# Tuning a minibinder against a Flavobacterium lipocalin-like protein

The target is a lipocalin-like domain-containing protein from Flavobacterium, possibly just one domain of it. Its binding site spans several strands and their loops, mixing aromatic and aliphatic side chains with polar and acidic ones.

Target sequence: MKMKKILPFLMLAGVLASCSDDDDNNSNSSDSDLAGTYNLTSVMAPTAVDYNMDEVASQELMDEAICFLDSYITLNDDNTYTSEYNYVLFVSETGCDTEMGEGTWNEEDGQVTTTNMLIEPNLDNTYTINNNELVIMYENYPYPDRDENDEPVYRTGTVILTYTKE

The binder is a helical protein of 71 residues that meets this site mainly through its second and third helices.

Starting binder: QRRRRRRRRRRRRRKKKEKSSEKLEHQIETAREFMEQVEELAKNGDVNDNDLKQLLKFLKRFIKRLFEMAQ

Co-folded model of the target and the binder:
């Protein structure tokens, strides 16, 4: 395996389902088909956590924290993009924080790569296209949990984000 | 009656200050523990470059906010 760990878990089903012979109609058709706003609809943690302390643990962090609401990626027809990622940061005033993204995107081999130019050096993120979804898996990503005293902590592990086209 | 109210107010103020100090201490300890997790991942070579960039970016933001709240 060549270190593309995202590909083996997600690509086989998505790529095969989207492999169509009519993608050569014009050079810009895939960009036009992909352009739009994708809202964050899932943040899957590697284990179930009970961060909101409602005694129901979930691997779906969007069930455990309201921070993630209204997070999005917008892909523009001119190959620019913007994004807003709202997440748990319990040292902030609200317990949430926001990371903005702005830069370029491109598509290749059933994947969308965004380049965030607000970050030095520029940061790439590569998403798998799955129907109307953009899916990214981080193998070692911070996620919120609580310790034995119900105090907030961070752990690292496999986290999968799914953005769904509105 | 007046003396009892003054004593209750002083106790509540001390407990509130102690809670704020304990919250900050917990946040600092959490930052230290998270830094140790990141260090172990990097030392063992179990994290790819992109994931490490994401972790370091997150840690930087956490520490920045911690300093802002400590002011």
């Amino acid at each position: 395996m060549k270190m593309k760990k995202i590909l083996p878990f997600l690509m086989l089903a998505g790529v095969l389902a989207s492999c169509s012979d009519d993608d050569d109609n014009n050079s810009n058709s895939s960009d036009s088909d992909l352009a739009g706003t994708y809202n964050l609809t899932s943040v899957m943690a590697p284990t179930a956590v009970d961060y909101n302390m409602d005694e129901v643990a979930s691997q779906e962090l969007m069930d455990e924290a309201i921070c993630f609401l209204d997070s999005y990626i917008t892909l523009n027809d001119d190959n620019t993009y913007t994004s807003e990622y709202n997440y748990v940061l319990f040292v902030s005033e609200t317990g949430c924080d926001t990371e903005m993204g702005e830069g370029t995107w491109n598509e290749e081999d059933g994947q969308v790569t965004t380049t965030n130019m607000l970050i030095e050096p520029n940061l790439d993120n590569t998403y798998t296209i799955n129907n109307n979804e953009l899916v990214i898996m981080y193998e070692n990503y911070p996620y919120p949990d609580r310790d034995e005293n119900d105090e907030p902590v961070y752990r690292t592990g496999t986290v999968i984000l799914t953005y769904t086209k509105e | 009656q007046r003396r009892r109210r003054r004593r209750r107010r002083r106790r509540r103020r001390r407990k509130k200050k102690e809670k704020s100090s304990e919250k900050l201490e917990h946040q600092i300890e959490t930052a230290r523990e998270f830094m140790e997790q990141v260090e172990e991942l990097a030392k063992n070579g179990d994290v790819n470059d992109n994931d490490l960039k994401q972790l370091l970016k997150f840690l930087k933001r956490f520490i920045k906010r911690l300093f802002e709240m400590a002011q």

Every structure and binding effect here is a computed prediction, and nothing has been measured. Each design adds substitutions to the current lead, initially the starting binder, and is compared with it. Substitutions are always in the binder.

## H26R

Q: Binder H26, in helix 2, rests against target E151 and hydrogen-bonds to the backbone of target P152. Where is H26R predicted to land relative to the current lead?

A: Above it, so H26R is carried forward. Arginine gives up the backbone hydrogen bond but forms a salt bridge with E151. A long, positively charged side chain probably suits this acidic neighbor better than a mostly neutral histidine.

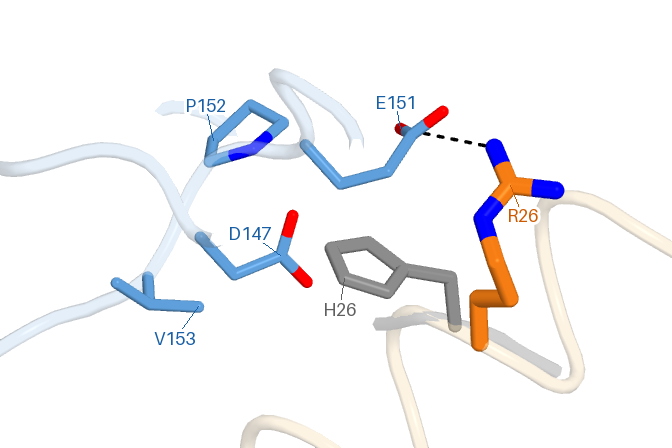
H26R near target E151 and P152, with the old side chain gray, the new one orange and target residues blue. Here and below, any dashes link polar atoms that lie close in one sampled model; the description keeps to bonds found in a majority of the models.

## K57W

Q: Binder K57, in helix 3, forms a salt bridge with target E99 and touches target L123. Is the K57W variant predicted to bind more tightly than the current lead?

A: No, less tightly. Tryptophan lies against target Y87, E99 and I119, but that packing apparently cannot repay the lost charge pair.

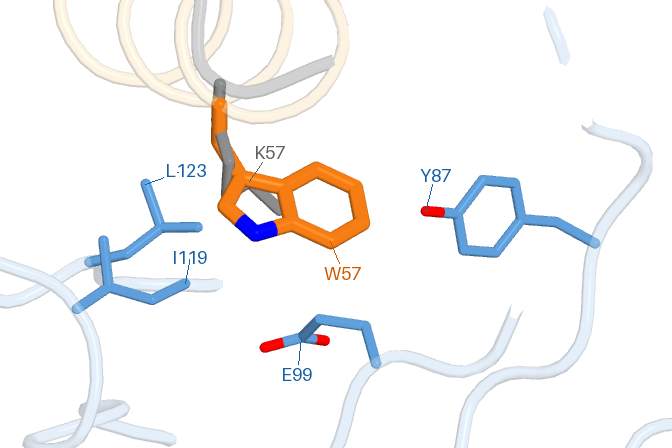
K57W with target Y87, E99, I119 and L123.

## Q37M, L55F and K57R

Q: Binder Q37 hydrogen-bonds to the backbone of target Y154, L55 touches target P142, and K57 pairs with target E99. Do Q37M, L55F and K57R make a better, worse or equivalent predicted binder?

A: A worse one. R57 keeps the salt bridge, F55 adds contact with target T156, and M37 trades its hydrogen bond for packing on T156. This design alone cannot show which substitution is costly.

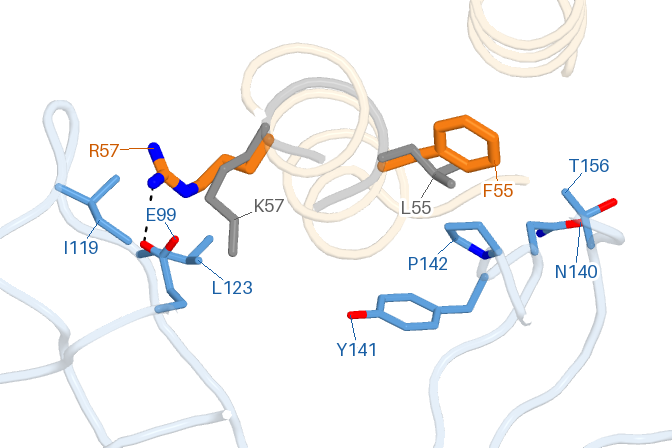
K57R and L55F with target E99, I119, P142 and T156.

## D51L and M69L

Q: In helix 3, binder D51 hydrogen-bonds to the backbone of target E139 and N140, despite sitting near E139's negative charge. Binder M69 covers target V91 and S92. Is D51L with M69L a predicted upgrade?

A: No, a large downgrade. L51 removes the charge repulsion but also the hydrogen bonds, while L69 only grazes V91. Either loss could matter, and relieving the repulsion evidently does not compensate.

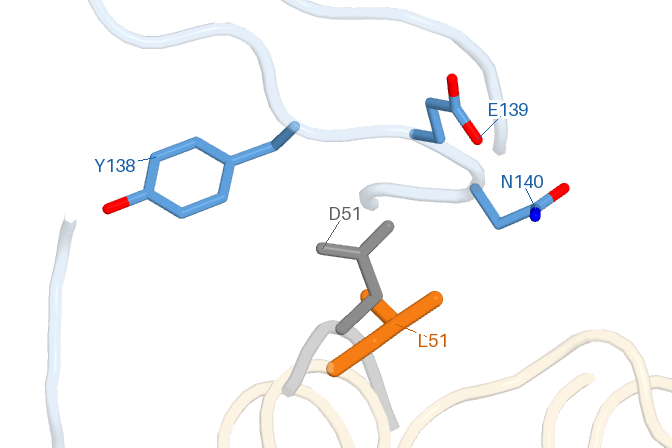
D51L with target Y138, E139 and N140.

## L41V

Q: Binder L41, in helix 2, leans on target T156. Would L41V likely compromise the binder's hold?

A: Unlikely; the predicted hold stays about the same, and the current lead keeps leucine. Valine touches target N140 instead, suggesting that a smaller aliphatic side chain serves equally well here.

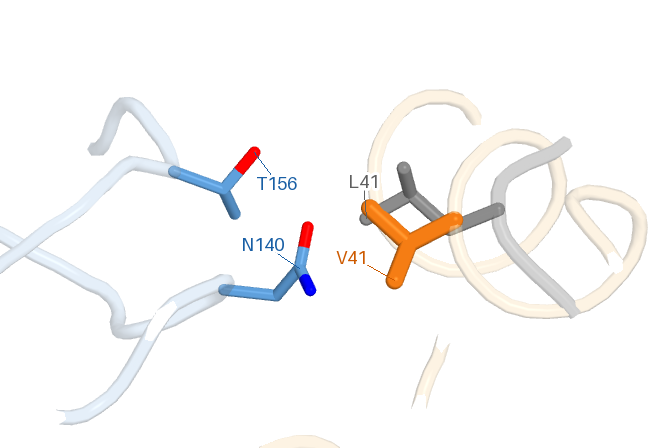
L41V with target N140 and T156.

## L55M

Q: Binder L55, in helix 3, sits against target P142. Is the L55M variant worth synthesizing if the goal is tighter binding?

A: No, it is predicted to bind worse. Methionine loses the proline contact and only brushes target N140 and T156. The longer, more flexible chain seems to fit this spot less well.

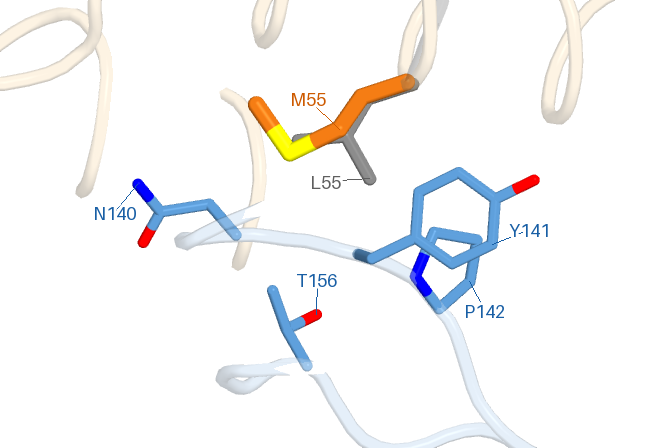
L55M with target N140, P142 and T156.

## L55W and F58N

Q: Binder L55 touches target P142, and F58 nestles among target Y87, L89, P142 and Y154. Where do the predictions place L55W with F58N relative to the current lead?

A: Far below it, with no reliable bound arrangement. Tryptophan may crowd its surroundings, and asparagine may leave the hydrophobic patch poorly covered, but the two effects cannot be separated.

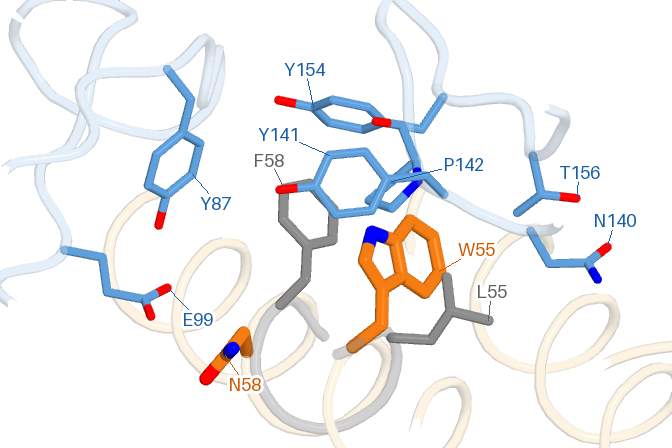
L55W and F58N laid onto the earlier design's pose, with target Y87, P142 and Y154.

## L41F

Q: Binder L41 makes its contact with target T156. Is the L41F variant expected to bind more tightly than the current lead?

A: No, less tightly. Phenylalanine still touches T156, but binder D51 loses its hydrogen bond to the backbone of target N140. The bulkier ring may nudge the binder away from that loop.

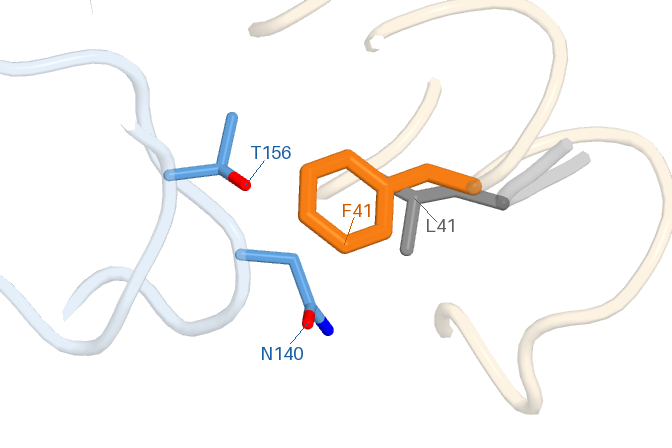
L41F with target N140 and T156.

## D51Y, Q54D and K57M

Q: Binder D51 bonds to the backbone of target E139 and N140. Binder Q54 hydrogen-bonds to target N125 and touches L123, Y138 and Y141, while K57 pairs with target E99. Are D51Y, Q54D and K57M together predicted to be better, worse or equivalent?

A: Far worse, and the model cannot place the binder with confidence. The substitutions alter three polar anchors at once and bring a new negative charge toward an acidic surface, any of which might contribute.

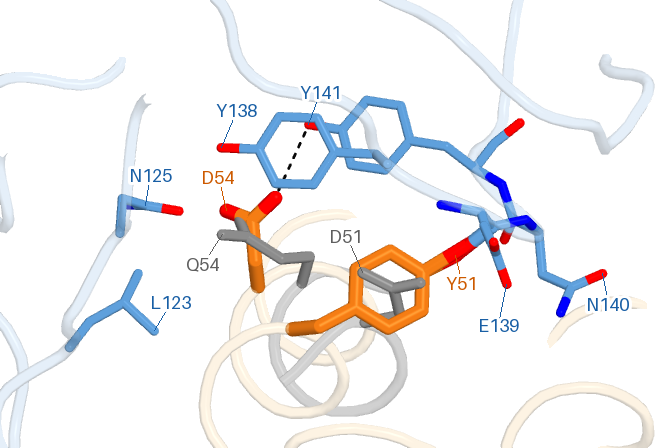
D51Y and Q54D with target N125, Y138, E139, N140 and Y141.

## L41W and N50Q

Q: Binder L41 rests on target T156, while N50, in helix 3, only skims target L123 and D124. Is L41W with N50Q an expected upgrade?

A: No, a downgrade. Q50 remains just as peripheral, while W41 shifts to target N140 and binder V47 loses its contact there. Given L41F, excess bulk at position 41 is the likelier cause, though it is not isolated here.

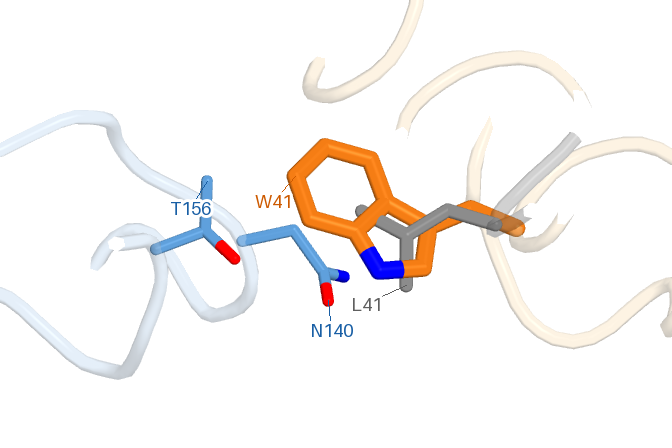
L41W with target N140 and T156.

## V47A, L55S and R65L

Q: Binder V47, in a loop, touches target N140, and L55 touches target P142. Binder R65 lies across target L89 and V91 and forms a salt bridge with D97. Would V47A, L55S and R65L likely weaken the hold?

A: Yes, the predicted hold is far weaker. A47 has no lasting contact, and L65 keeps the packing but loses the salt bridge. S55 swaps the proline contact for a hydrogen bond to the N140 backbone. The losses plausibly add up.

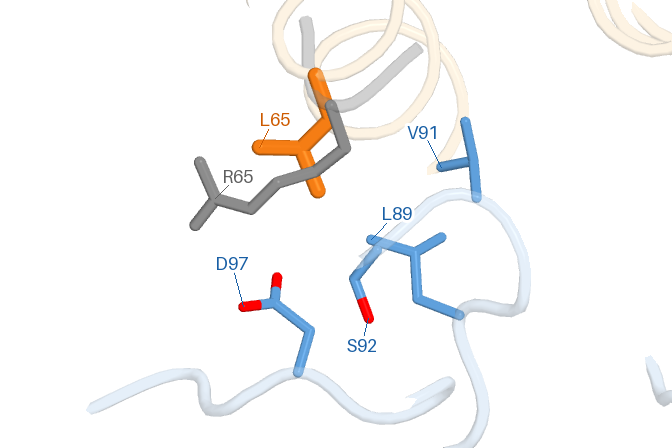
R65L with target L89, V91, S92 and D97.

## F34Y, L41F and D51L

Q: Binder F34, in helix 2, packs against target P142, Y154 and T156. Binder L41 also touches T156, and D51 bonds to the backbone of target E139 and N140. Is a variant with F34Y, L41F and D51L worth making for tighter binding?

A: No, it is predicted to bind far worse, with no dependable pose. L41F is unfavorable alone and D51L appears in another weakened design, so this says little about tyrosine at position 34.

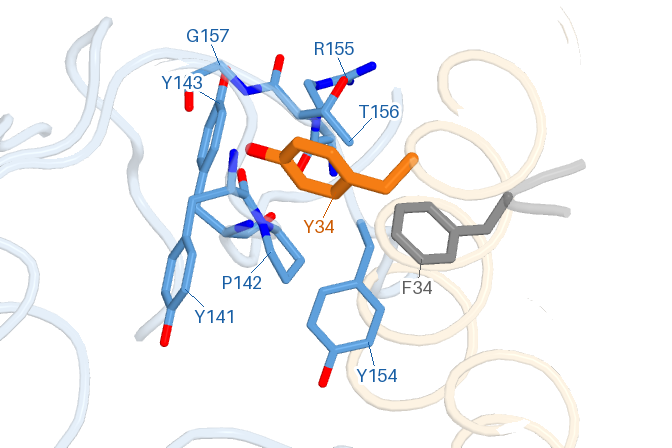
F34Y laid onto the earlier design's pose, with target P142, Y154 and T156.

## L66R

Q: Binder L66, late in helix 3, touches target V91. Where does L66R fall in the predictions relative to the current lead?

A: Far below it, and no convincing complex emerges. A charged side chain is probably a poor partner for valine. Leucine may also help hold the binder's helices together, since one lost contact hardly explains so large an effect.

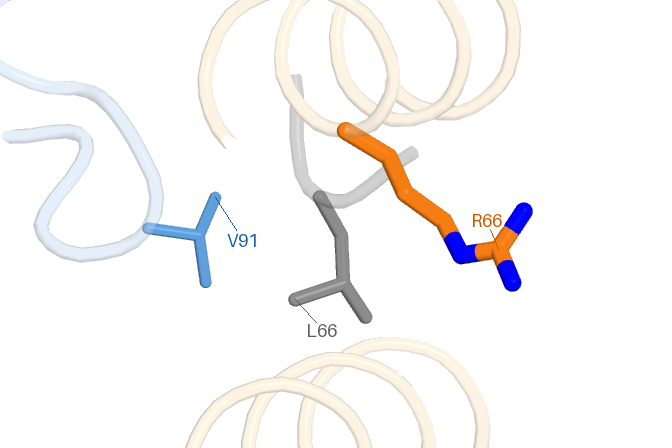
L66R with target V91.

## Q37M

Q: Binder Q37, in helix 2, hydrogen-bonds to the backbone of target Y154. Is Q37M alone predicted to bind more tightly than the current lead?

A: No, about as tightly, so glutamine stays. Methionine packs along target R155 and T156, which seems to offset the lost hydrogen bond. This points to L55F, K57R or the combination as the cost in the earlier design containing Q37M.

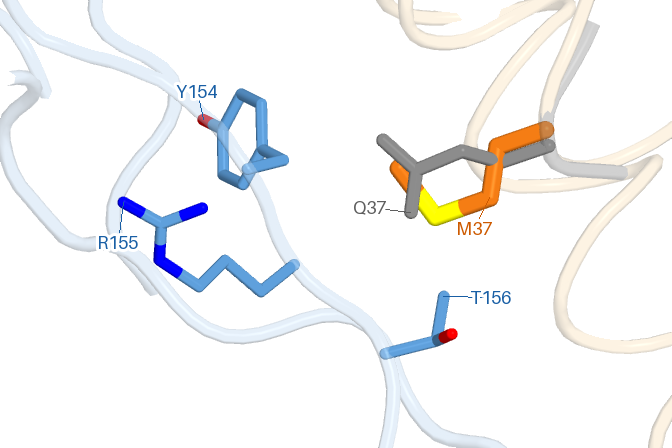
Q37M with target Y154, R155 and T156.

## T30G and L41F

Q: In helix 2, binder T30 touches target F90 and V153, and L41 touches target T156. Do T30G and L41F give a better, worse or equivalent predicted binder?

A: A far worse one. G30 makes no stable contact, F41 moves to target N140, and binder D51 loses its backbone hydrogen bonds. The drop exceeds that of L41F alone, so glycine probably adds harm by removing packing and loosening the helix.

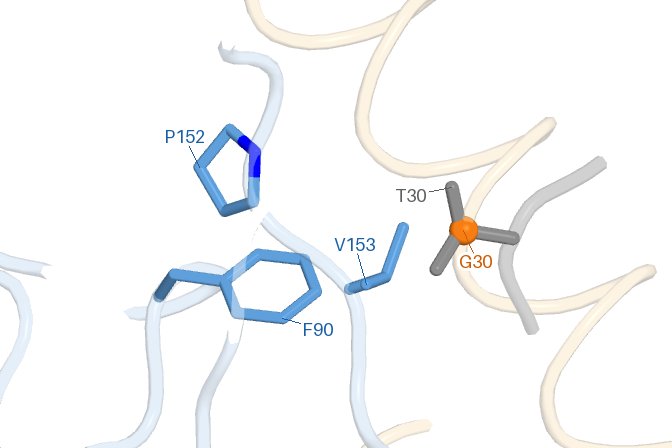
T30G with target F90, P152 and V153.

## T30I and F62Y

Q: Binder T30 contacts target F90 and V153, while F62, in helix 3, sits among target L89, F90, V91 and Y154. Is T30I with F62Y a predicted upgrade?

A: Yes, an upgrade, and both join the current lead. I30 packs against F90 and Y154, and Y62 keeps all of phenylalanine's partners. Isoleucine plausibly suits these aromatic neighbors better than polar threonine, but neither substitution is tested alone.

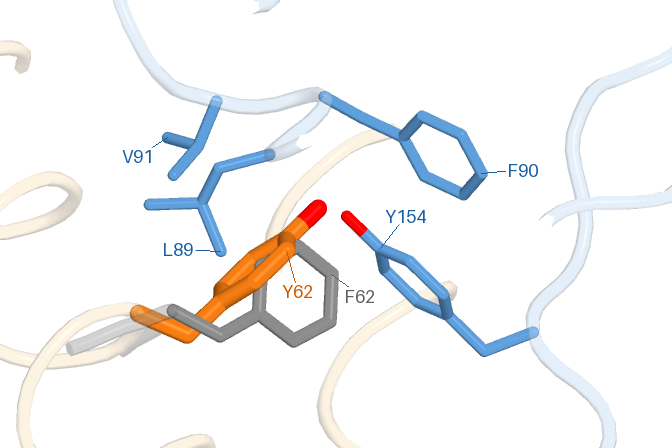
F62Y with target L89, F90, V91 and Y154.

## R4Y, R14E and K57W

Q: In helix 1, binder R4 grazes target E55 and R14 has no persistent target contact. Binder K57 pairs with target E99. Would R4Y, R14E and K57W likely compromise the hold?

A: Yes, the predicted hold weakens. Neither Y4 nor E14 engages the target steadily. W57 touches target Y85, Y87 and I119 and hydrogen-bonds to E99, but again lacks the salt bridge. That may be the cost, as may the reduced positive charge facing an acidic target.

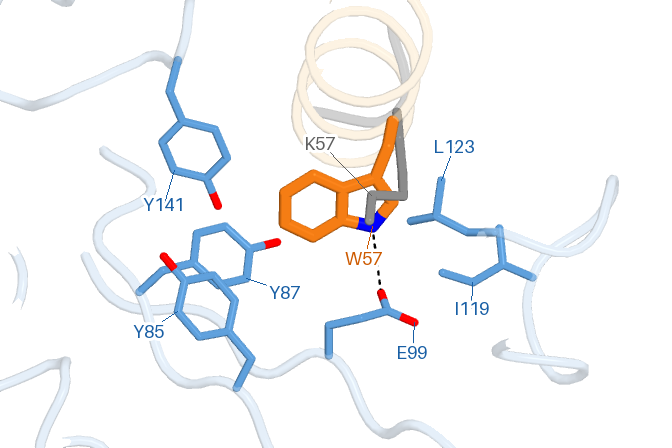
K57W with target Y85, Y87, E99 and I119.

## Q27H, L55N and F58L

Q: Binder Q27 touches target F90 and V91, L55 touches target P142, and F58 contacts target Y87, L89, P142 and Y154. Is a variant with Q27H, L55N and F58L worth synthesizing for tighter binding?

A: Yes, it is predicted to bind better, and all three are kept. H27 retains both contacts, and L58 retains all but L89. N55 still touches P142 and adds a hydrogen bond to the backbone of target N140. Binder Q37 and D51 gain hydrogen bonds to target T156 and N140, respectively. A richer polar network may explain the gain, though no single substitution can be credited.

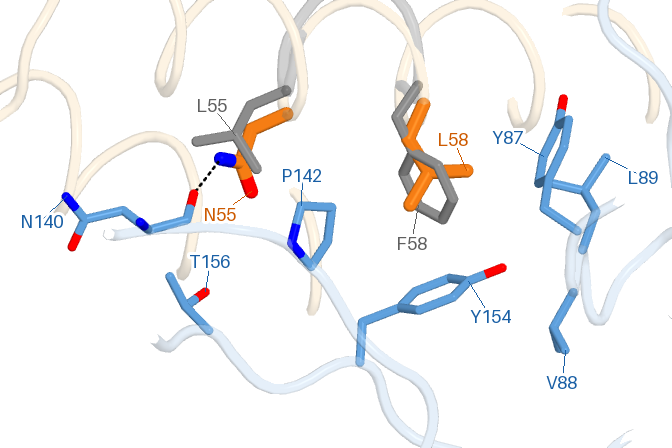
F58L and L55N with target Y87, L89, N140, P142 and Y154.

## The resulting binder

The best design overall carries H26R, Q27H, T30I, L55N, F58L and F62Y. It is predicted to bind far better than the starting binder, with a confidently modelled interface. In that model, binder R11 supplies the salt bridge to target E151, and R26 is no longer among the contacts.

Final binder: QRRRRRRRRRRRRRKKKEKSSEKLERHIEIAREFMEQVEELAKNGDVNDNDLKQNLKLLKRYIKRLFEMAQ

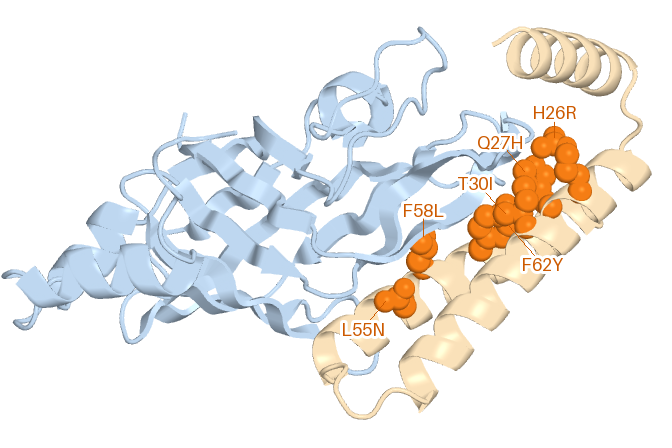
The whole final complex, with the target pale blue, the binder pale orange and side chains that differ from the start as orange spheres.

## What this target wants

The predictions favor a largely hydrophobic center. Binder I30, F34, L58, Y62 and L66 cover target Y87, L89, F90, V91, P142 and Y154. Aliphatic side chains suit positions 30, 58 and 66, and aromatic rings occupy 34 and 62.

Around that center, they favor positive charges facing the target's acids: binder K57 opposite E99, R61 and R65 opposite D97, and an arginine within reach of E151. They also favor hydrogen-bonding side chains, with binder D51 and N55 at the target's E139–N140 loop and Q54 at N125, although evidence for these comes only from combined substitutions. Position 37 accepts glutamine or methionine, and position 41 leucine or valine.

The predictions argue against aromatic bulk at 41, methionine at 55, tryptophan at 57 and arginine at 66. Less directly, they discourage glycine at 30, large aromatics at 55, and giving up the hydrogen bonds of D51 or the salt bridge of R65.